The surface this binder covers is a mixed one: a cluster of aromatic and greasy side chains, ringed by lysines and arginines, with a few acids nearby. It belongs to a sugar phosphate isomerase/epimerase from the PVC group of bacteria, and the sequence shown may be one domain of it. The binder is an 88-residue minibinder. Every structure here is modelled, and every verdict on binding is a prediction of interface quality with no experiment behind it.

Target sequence: MNRRRFLQSATAALAAPAAVSTASAQAVPAKVRIGLDHFAVRATGWKAPQFIEYAGSQKVDTLFLSELLPFENFEDAYLKGLKEQADKAGIALYVGTSSVCPTSARFKPTFGTAEEHLSLCIRVAQALGSPVARCYLGGNDDRKGDGGIQRHIEALLKVFAACKSKATDAGIKISIENHAGDMQSHELKALIEAAGKDWVGANIDPGNATWVMEDPLRHLEVLGPYVNCSSVRDSMIWLNDKDEAVVQWTAIGEGLVDFKAYTKRFAELCPGVPLNIETISGFAKPLPFQKPEFVKELGYEKMPADDLAAFVALAKKGKPIPPFKAPDKEADIKYQKGEFERSVAALRSYGAGVRS

Starting binder sequence: SVSFDDLDLSNLDSDDPDDLKDLVDRMEELLKKMRAMGSEKSGLSEDDYNELMAAVNEAKAVVAKGGDDVKSAVYQLYQVFEMFFYFR

This is the structural model for those sequences.
């Protein structure tokens, strides 16, 4: 929708009618909601009730329980209690789980078969009022071997098809994440279109985008129309003395990603979707993008040259930052809370957050 | 335990060096079980196994020596495992 010329009207009443119809006006609430992805503070060892309490104490808008392990059980009375607690705290809940791709190295039988696992996530999402059940394929190693990432995408699509009626009957959309270097934006877009974009969308993660050598802003342009959930953090990217691109994820505002622009564009492309902060910091990952064996092994031969060039351009602007290793659990908890809380402050400074 | 998610980490910040030794021993056993599964099933290459086992052996040396460094070395070994099993 476009901005109107009604602001130019000499008649104040007529200048206000159809309002804001001709330019870049947002149809959603004035501010993007912000939240906690619980994994940002995973060192706490908390269960769901404590994550709800913490999210409420920070006055964020949402809590994304992005794995099923924080739930003490899946009984109806327990889940109802969590929903009531979140409502009292003014927190909207999002629900996710881990890999539901049975061919992925990341798949665990903890919650049964892939179909049983995804079905459980859908039921929990419905009980907690989540609009989505988030899952992921796997990680960077799933790009290796015969058939590359496509063999896993095919396996995942079969799991989605088997669970489709459960999801649609529950009123729950699937949210599939670009996770830990498994898929580039165009591969995830193709997966969503093959599954059906009416009931499957993306959990966008700009941190993981850098692990597949994508500029997070370009990644957002591709996936934004498909996004129904998020897990976000910033990144520093630099070239080392071996001419490798090196990525270290950071708190929002402490990397080189233009998160003020990201937040604004996210609001335009992904109306109604919260920015759930998942800070994961303290370590670097080298990406030897010039080495043919790296490119071939991970299936990057078909990566658009312009996408790689944009990512390398970011790496040329960055600088090395120090790692962090916590000396103990208490220090790690303090570090993780600090990473999250500074990221909340950064997003609020960009105009996000309803309860701020 | 066959999975990192199944390790009991409740003693990770224990003041008791025997608890910390037991945790390191269980982390070592996990790696050996995963290696025995083969790299395709475990996702653990021989290079990954060697790197993680080197970290285990460094922690074992600190545990065997004893002293003020034991808690930090064991927690840092845990962070190496967390990075591999959650962020690779």
């Amino acid at each position: 929708m476009n901005r109107r010329r009604f602001l130019q009207s000499a008649t104040a009443a007529l200048a206000a009618p159809a309002a804001v119809s001709t330019a870049s006006a947002q149809a959603v609430p004035a501010k993007v909601r912000i939240g906690l992805d619980h994994f940002a503070v995973r060192a706490t060892g908390w269960k769901a009730p404590q994550f709800i309490e913490y999210a409420g104490s920070q006055k964020v808008d949402t809590l994304f329980l992005s794995e099923l392990l924080p739930f003490e059980n899946f009984e109806d009375a327990y889940l109802k209690g969590l929903k009531e607690q979140a409502d009292k705290a003014g927190i909207a809940l999002y629900v996710g789980t881990s890999s539901v791709c049975p061919t992925s190295a990341r798949f665990k039988p903890t919650f049964g078969t892939a179909e049983e696992h995804l079905s459980l996530c859908i039921r929990v999402a419905q009980a907690l009022g989540s609009p989505v059940a988030r899952c992921y394929l796997g990680g960077n190693d799933d790009r290796k071997g015969d058939g590359g990432i496509q063999r896993h995408i095919e396996a995942l699509l079969k799991v989605f098809a088997a669970c489709k009626s459960k999801a649609t009957d529950a009123g729950i959309k699937i949210s599939i994440e670009n996770h830990a270097g498994d898929m580039q934006s165009h591969e995830l877009k193709a997966l969503i279109e093959a599954a059906g974009k009416d009931w499957v969308g993306a959990n966008i993660d700009p941190g993981n985008a850098t692990w597949v050598m994508e500029d997070p802003l370009r990644h957002l342009e591709v996936l934004g129309p498909y996004v129904n959930c998020s897990s976000v953090r910033d990144s520093m990217i630099w070239l080392n003395d071996k001419d490798e691109a090196v990525v270290q994820w950071t708190a929002i505002g402490e990397g080189l990603v233009d998160f003020k622009a990201y937040t604004k564009r996210f609001a335009e492309l992904c109306p109604g979707v919260p920015l759930n902060i998942e800070t994961i910091s303290g370590f670097a990952k080298p990406l030897p993008f010039q080495k043919p064996e790296f490119v071939k092994e991970l299936g990057y031969e078909k990566m658009p040259a312009d996408d790689l060039a944009a990512f390398v351009a970011l790496a040329k602007k960055g600088k090395p930052i120090p790692p962090f290793k916590a000396p103990d659990k208490e220090a790690d908890i303090k570090y993780q809370k600090g990473e999250f809380e500074r990221s909340v402050a950064a997003l609020r400074s960009y105009g996000a957050g309803v309860r701020s | 335990s066959v999975s990192f998610d199944d390790l009991d980490l409740s003693n990770l910040d224990s003041d008791d060096p025997d608890d910390l030794k037991d945790l390191v021993d269980r982390m070592e056993e996990l790696l050996k079980k995963m290696r025995a599964m083969g790299s395709e099933k475990s996702g653990l290459s021989e290079d990954d196994y060697n790197e993680l086992m080197a970290a285990v052996n460094e922690a074992k040396a600190v545990v065997a020596k004893g002293g003020d460094d034991v808690k930090s070395a064991v927690y840092q070994l845990y962070q190496v495992f967390e990075m591999f099993f959650y962020f690779r």

Most of the starting contacts come from the binder's helix 3. Its F87 packs against the target's F39, W211, I280 and F283, with M83 also on F283 and Y86 on F39. Further along, binder E82 forms a salt bridge with target R42, Q79 hydrogen-bonds to the backbone of A326, and Y75 packs on D328, K329 and D332 while hydrogen-bonding to D332. Outside that helix, loop residue D13 rests on K329, and D48 sits near target D141, acid beside acid.

## Y75K, F85L and Y86F

What is the net effect on predicted binding when the baseline takes on Y75K, F85L and Y86F together, all in helix 3? A large net loss, so the baseline stays as it was. Before the change, binder Y75 lies across D328, K329 and D332, Y86 packs on F39, and F85 only grazes R106. Afterward the model gives no placement reliable enough to read contacts from. One possible factor is that Y75K trades a broad aromatic ring for a charged chain beside target K329, but the three substitutions can't be separated.

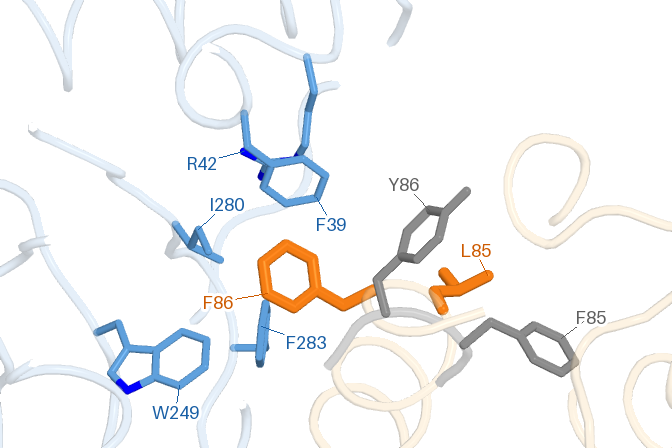
Close-up of Y86F and F85L near target F39, R42, W249, I280 and F283, with the old side chains gray, the new ones orange and the target's residues blue. Here and below, any dashes link polar atoms that lie close in one sampled model; the text goes by what most predictions agree on, which may be fewer bonds.

## M83N

Compare the M83N variant with the baseline: which is predicted to bind the target more tightly? Neither; they look about equivalent, and the baseline is kept. Binder M83, on helix 3, packs its greasy side chain on target F283. The smaller, polar asparagine makes only slight contact there, and neighboring Y86 loses its packing on F39. On contacts alone one might expect a penalty, so they don't explain the tie.

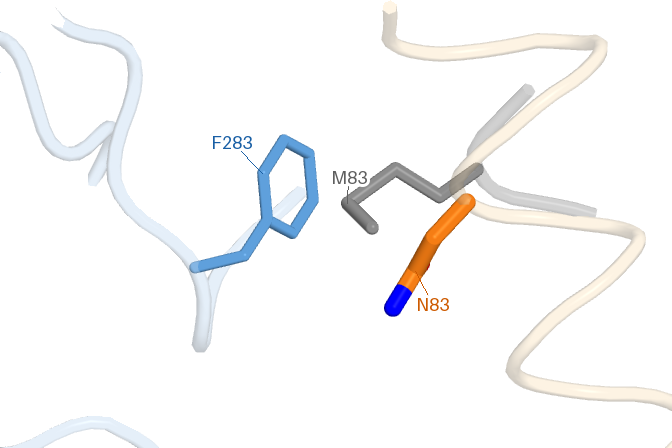
Close-up of M83N beside target F283.

## K71R, Y75F and F87G

Choose one label for K71R, Y75F and F87G, made together on helix 3: beneficial, detrimental or neutral? Strongly detrimental, by prediction, and the baseline doesn't change. K71 has no steady contact with the target to begin with. Y75 has its packing and its hydrogen bond to D332, and F87 fills the greasy cluster of F39, W211, I280 and F283. The variant has no dependable modelled pose. Glycine has no side chain to put into that cluster, which may be part of the trouble, though the trio can't be untangled.

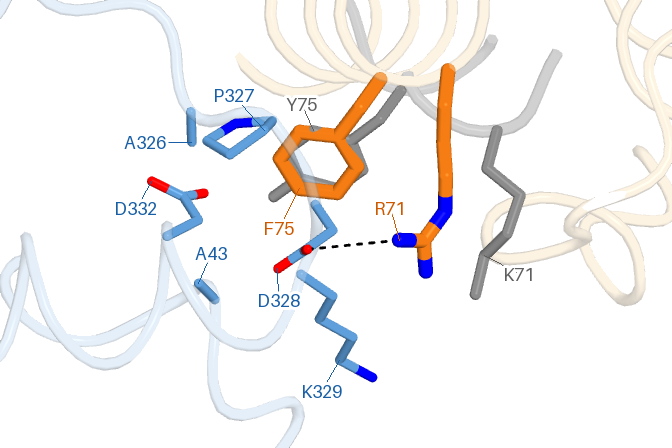
Close-up of Y75F and K71R near target A43, A326, P327, D328, K329 and D332.

## G43A

Gain, loss or no change in predicted binding from G43A? A gain, and this variant becomes the new baseline. Binder position 43 is in a loop, where glycine lightly touches target A105 and D141; alanine keeps only the light touch on A105. The clearer differences are on helix 3, where binder S72 now packs on P327 and Q76 hydrogen-bonds to the backbone of A326. Alanine is less flexible than glycine, so a steadier loop might help, but the direct contacts at 43 don't account for the gain.

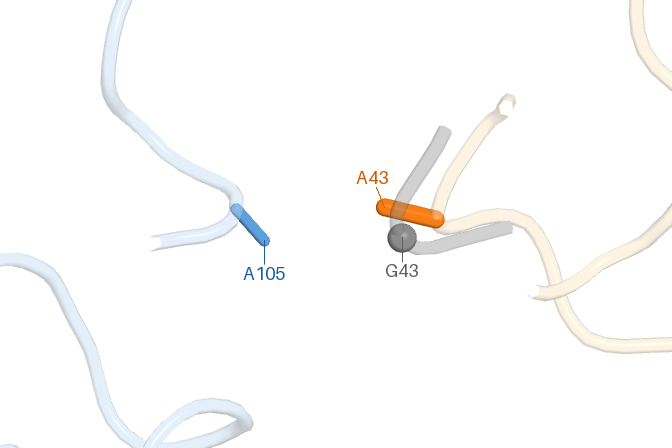
Close-up of G43A beside target A105.

## E82I

Could you describe how the E82I variant is expected to fare against the new baseline? It fares worse, and isn't carried forward. Binder E82, on helix 3, holds a salt bridge with target R42, while isoleucine makes no lasting contact. Elsewhere, Q79 gains packing on K325 and F87 on W249, but S72 loses P327, Y75 loses A326, and Q76 loses its hydrogen bond. The likely reason is simple: an uncharged side chain can't pair with an arginine.

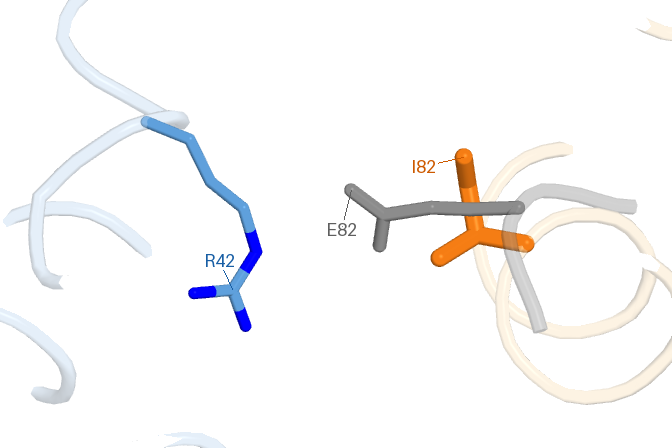
Close-up of E82I beside target R42.

## S72L, Y75R and Q79L

What is the net effect on predicted binding of S72L, Y75R and Q79L, introduced together on helix 3? Another large net loss, leaving the baseline in place. In the baseline, binder S72 packs on P327, Y75 covers A326, D328, K329 and D332, and Q79 hydrogen-bonds to the backbone of A326. The variant's pose is too uncertain to show what replaces them. Leucine can't make Q79's side-chain hydrogen bond, which may contribute, but no single substitution can be blamed here.

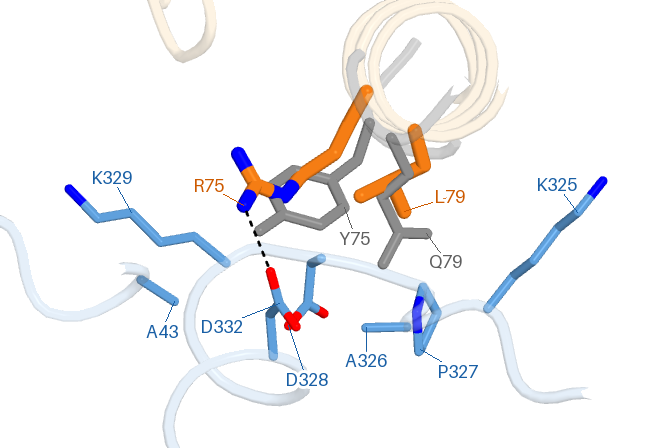
Close-up of Y75R and Q79L near target A43, K325, A326, P327, D328, K329 and D332.

## E82K

Set the E82K variant against the baseline: which is the tighter binder, according to the model? The baseline is, so it remains. This is the same helix 3 position opposite target R42, now with its charge reversed. The salt bridge gives way to two positive charges near each other, and Q76 also loses its hydrogen bond to the backbone of A326. Repulsion between lysine and arginine probably explains much of the drop.

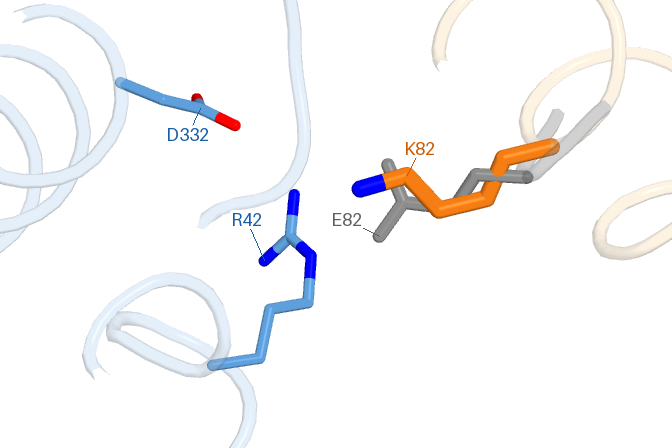
Close-up of E82K near target R42 and D332.

## D5R

Is D5R beneficial, detrimental or neutral? Detrimental, the prediction says, and the baseline holds. Binder D5, in a loop, packs on target K108 and forms a salt bridge with it. Arginine finds a different partner, pairing with target E67, but S72, Y75 and Q76 lose contacts around P327 and A326. The new salt bridge apparently doesn't make up for the lost pairing with K108 and those further losses.

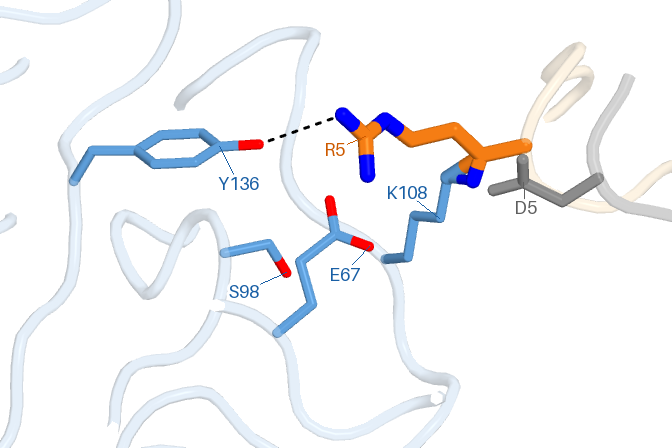
Close-up of D5R near target E67, S98, K108 and Y136.

## D5H, E82R and F87L

Gain, loss or no change in predicted binding from D5H, E82R and F87L combined? A loss, with the baseline retained. Binder H5 still packs on K108 but without the salt bridge. R82 sits near the like-charged R42, though it pairs with D332. L87 packs on W211 and F283, where F87 had touched F39, R42, I280 and F283. The whole pose shifts too, bringing D13 into a salt bridge with K329 while S72 and Y75 lose packing. Losing acids opposite K108 and R42 is a plausible cause, but the shares are unknown.

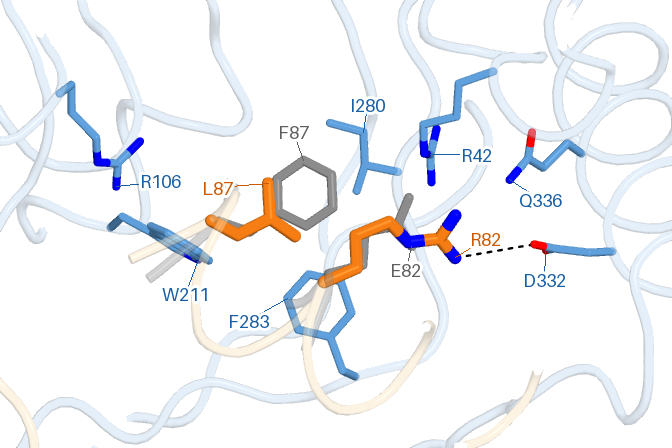
Close-up of F87L and E82R near target R42, R106, W211, I280, F283, D332 and Q336.

## D13E

How is the D13E variant expected to fare, in brief, against the baseline? About equally, so nothing is carried forward. Binder D13 lies in a loop and packs on target K329, and glutamate does the same. The substitution keeps the negative charge and adds only a little length, which fits the lack of change.

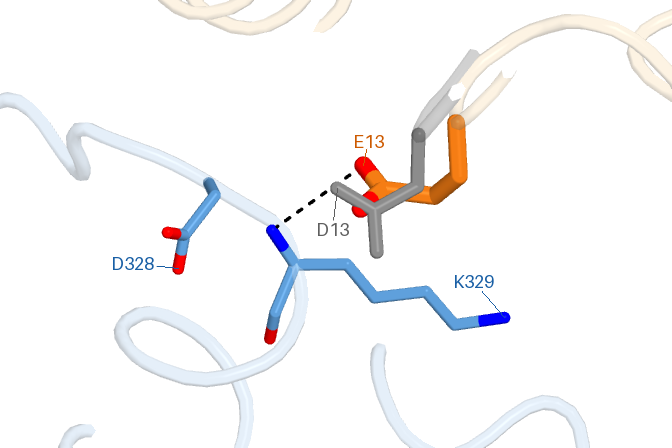
Close-up of D13E near target D328 and K329.

## D13N

What does D13N do to predicted binding, on balance? It has no clear net effect, and the baseline stands. Asparagine drops the charge but still packs on target K329, and it adds a hydrogen bond to E330. Keeping a small polar side chain may be enough at this position.

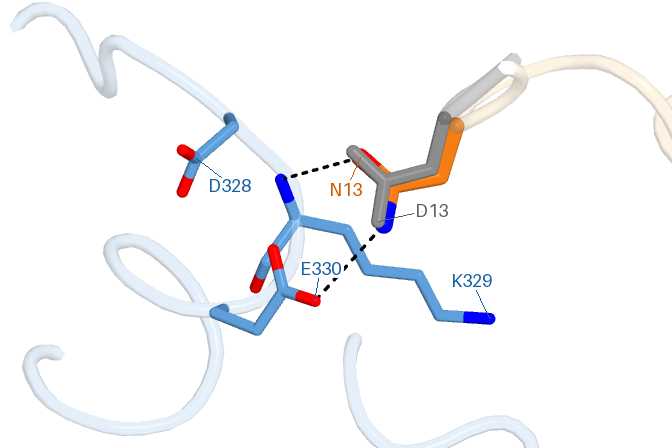
Close-up of D13N near target D328, K329 and E330.

## Y75R

Which is predicted to bind more tightly, the Y75R variant or the baseline? The baseline, by a wide margin, and it stays. Here the substitution stands alone. Arginine still packs on target D328 and K329 and gains a salt bridge with D332, but it loses the packing on A326 and the tyrosine's hydrogen bond to D332. Q76 loses its hydrogen bond as well. The salt bridge seems a poor exchange for the aromatic ring's broader contact.

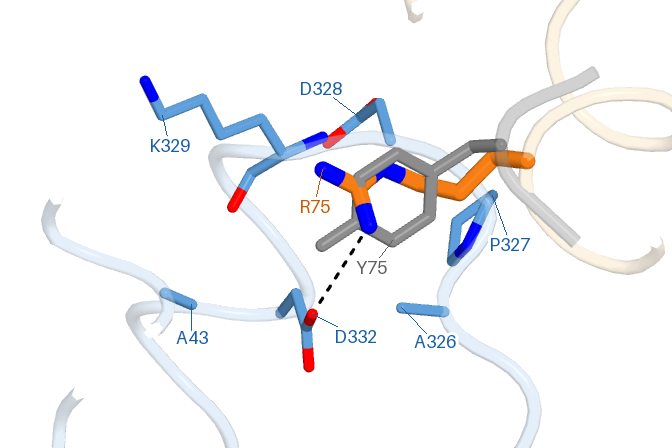
Close-up of Y75R near target A43, A326, P327, D328, K329 and D332.

## E40A, Y86D and F87I

Which label suits E40A, Y86D and F87I, made together: beneficial, detrimental or neutral? Highly beneficial, by prediction, and this variant becomes the baseline. Loop position 40 has no steady target contact before or after. At 86, tyrosine's slight touch on R106 becomes aspartate's slight touch on F39. I87 still packs on F39, I280 and F283, exchanging R42 for W249. Binder R88 now packs on W211, though close to the like-charged K285, and Q76 packs on A326. Isoleucine keeps position 87 greasy, which may help, but the credit can't be divided among the three.

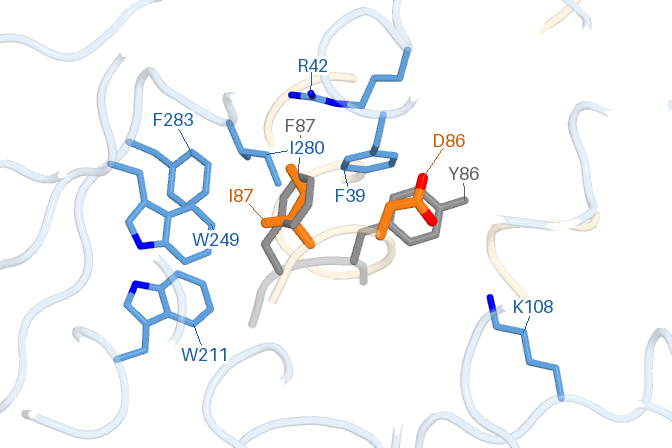
Close-up of F87I and Y86D near target F39, R42, K108, W211, W249, I280 and F283.

That last variant is the best design overall, predicted to be far better than the start. It carries G43A, E40A, Y86D and F87I.

Final binder sequence: SVSFDDLDLSNLDSDDPDDLKDLVDRMEELLKKMRAMGSAKSALSEDDYNELMAAVNEAKAVVAKGGDDVKSAVYQLYQVFEMFFDIR

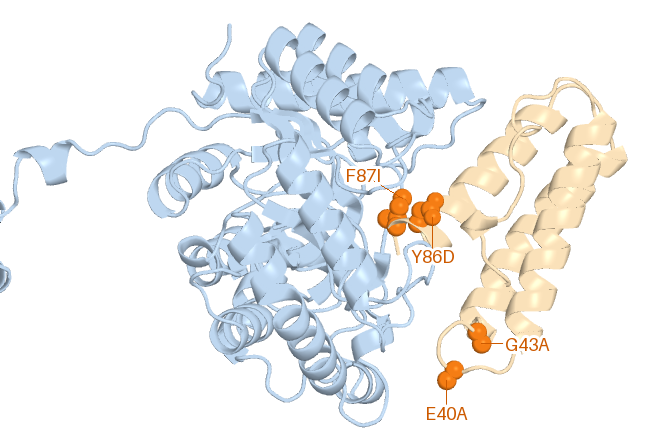
The whole final complex, with the target pale blue, the binder pale orange, and the side chains that differ from the start shown as orange spheres.

## What this target wants from a binder

The predictions favor a binder whose third helix carries most of the interface. Position 75 wants tyrosine, reaching A326, D328, K329 and D332: arginine alone is costly there, and the lysine and phenylalanine versions failed only in company. Position 82 wants an acid facing R42, since both isoleucine and lysine do worse. Position 5 also favors an acid, to pair with K108.

Position 87 appears to want a greasy side chain among F39, W249, I280 and F283. Isoleucine appears in the best design, while leucine and glycine appear in losing combinations, so the ranking among them is unproven. Glutamines at 76 and 79 suit the exposed backbone of A326, though neither has been tested alone.

Some positions look forgiving. At 13, aspartate, glutamate and asparagine score alike beside K329, and 83 tolerates asparagine despite weaker contact with F283. Alanine at 43 is favored over glycine, for reasons the contacts leave open. Above all, the predictions advise against placing positive charge opposite R42 or giving up the tyrosine at 75.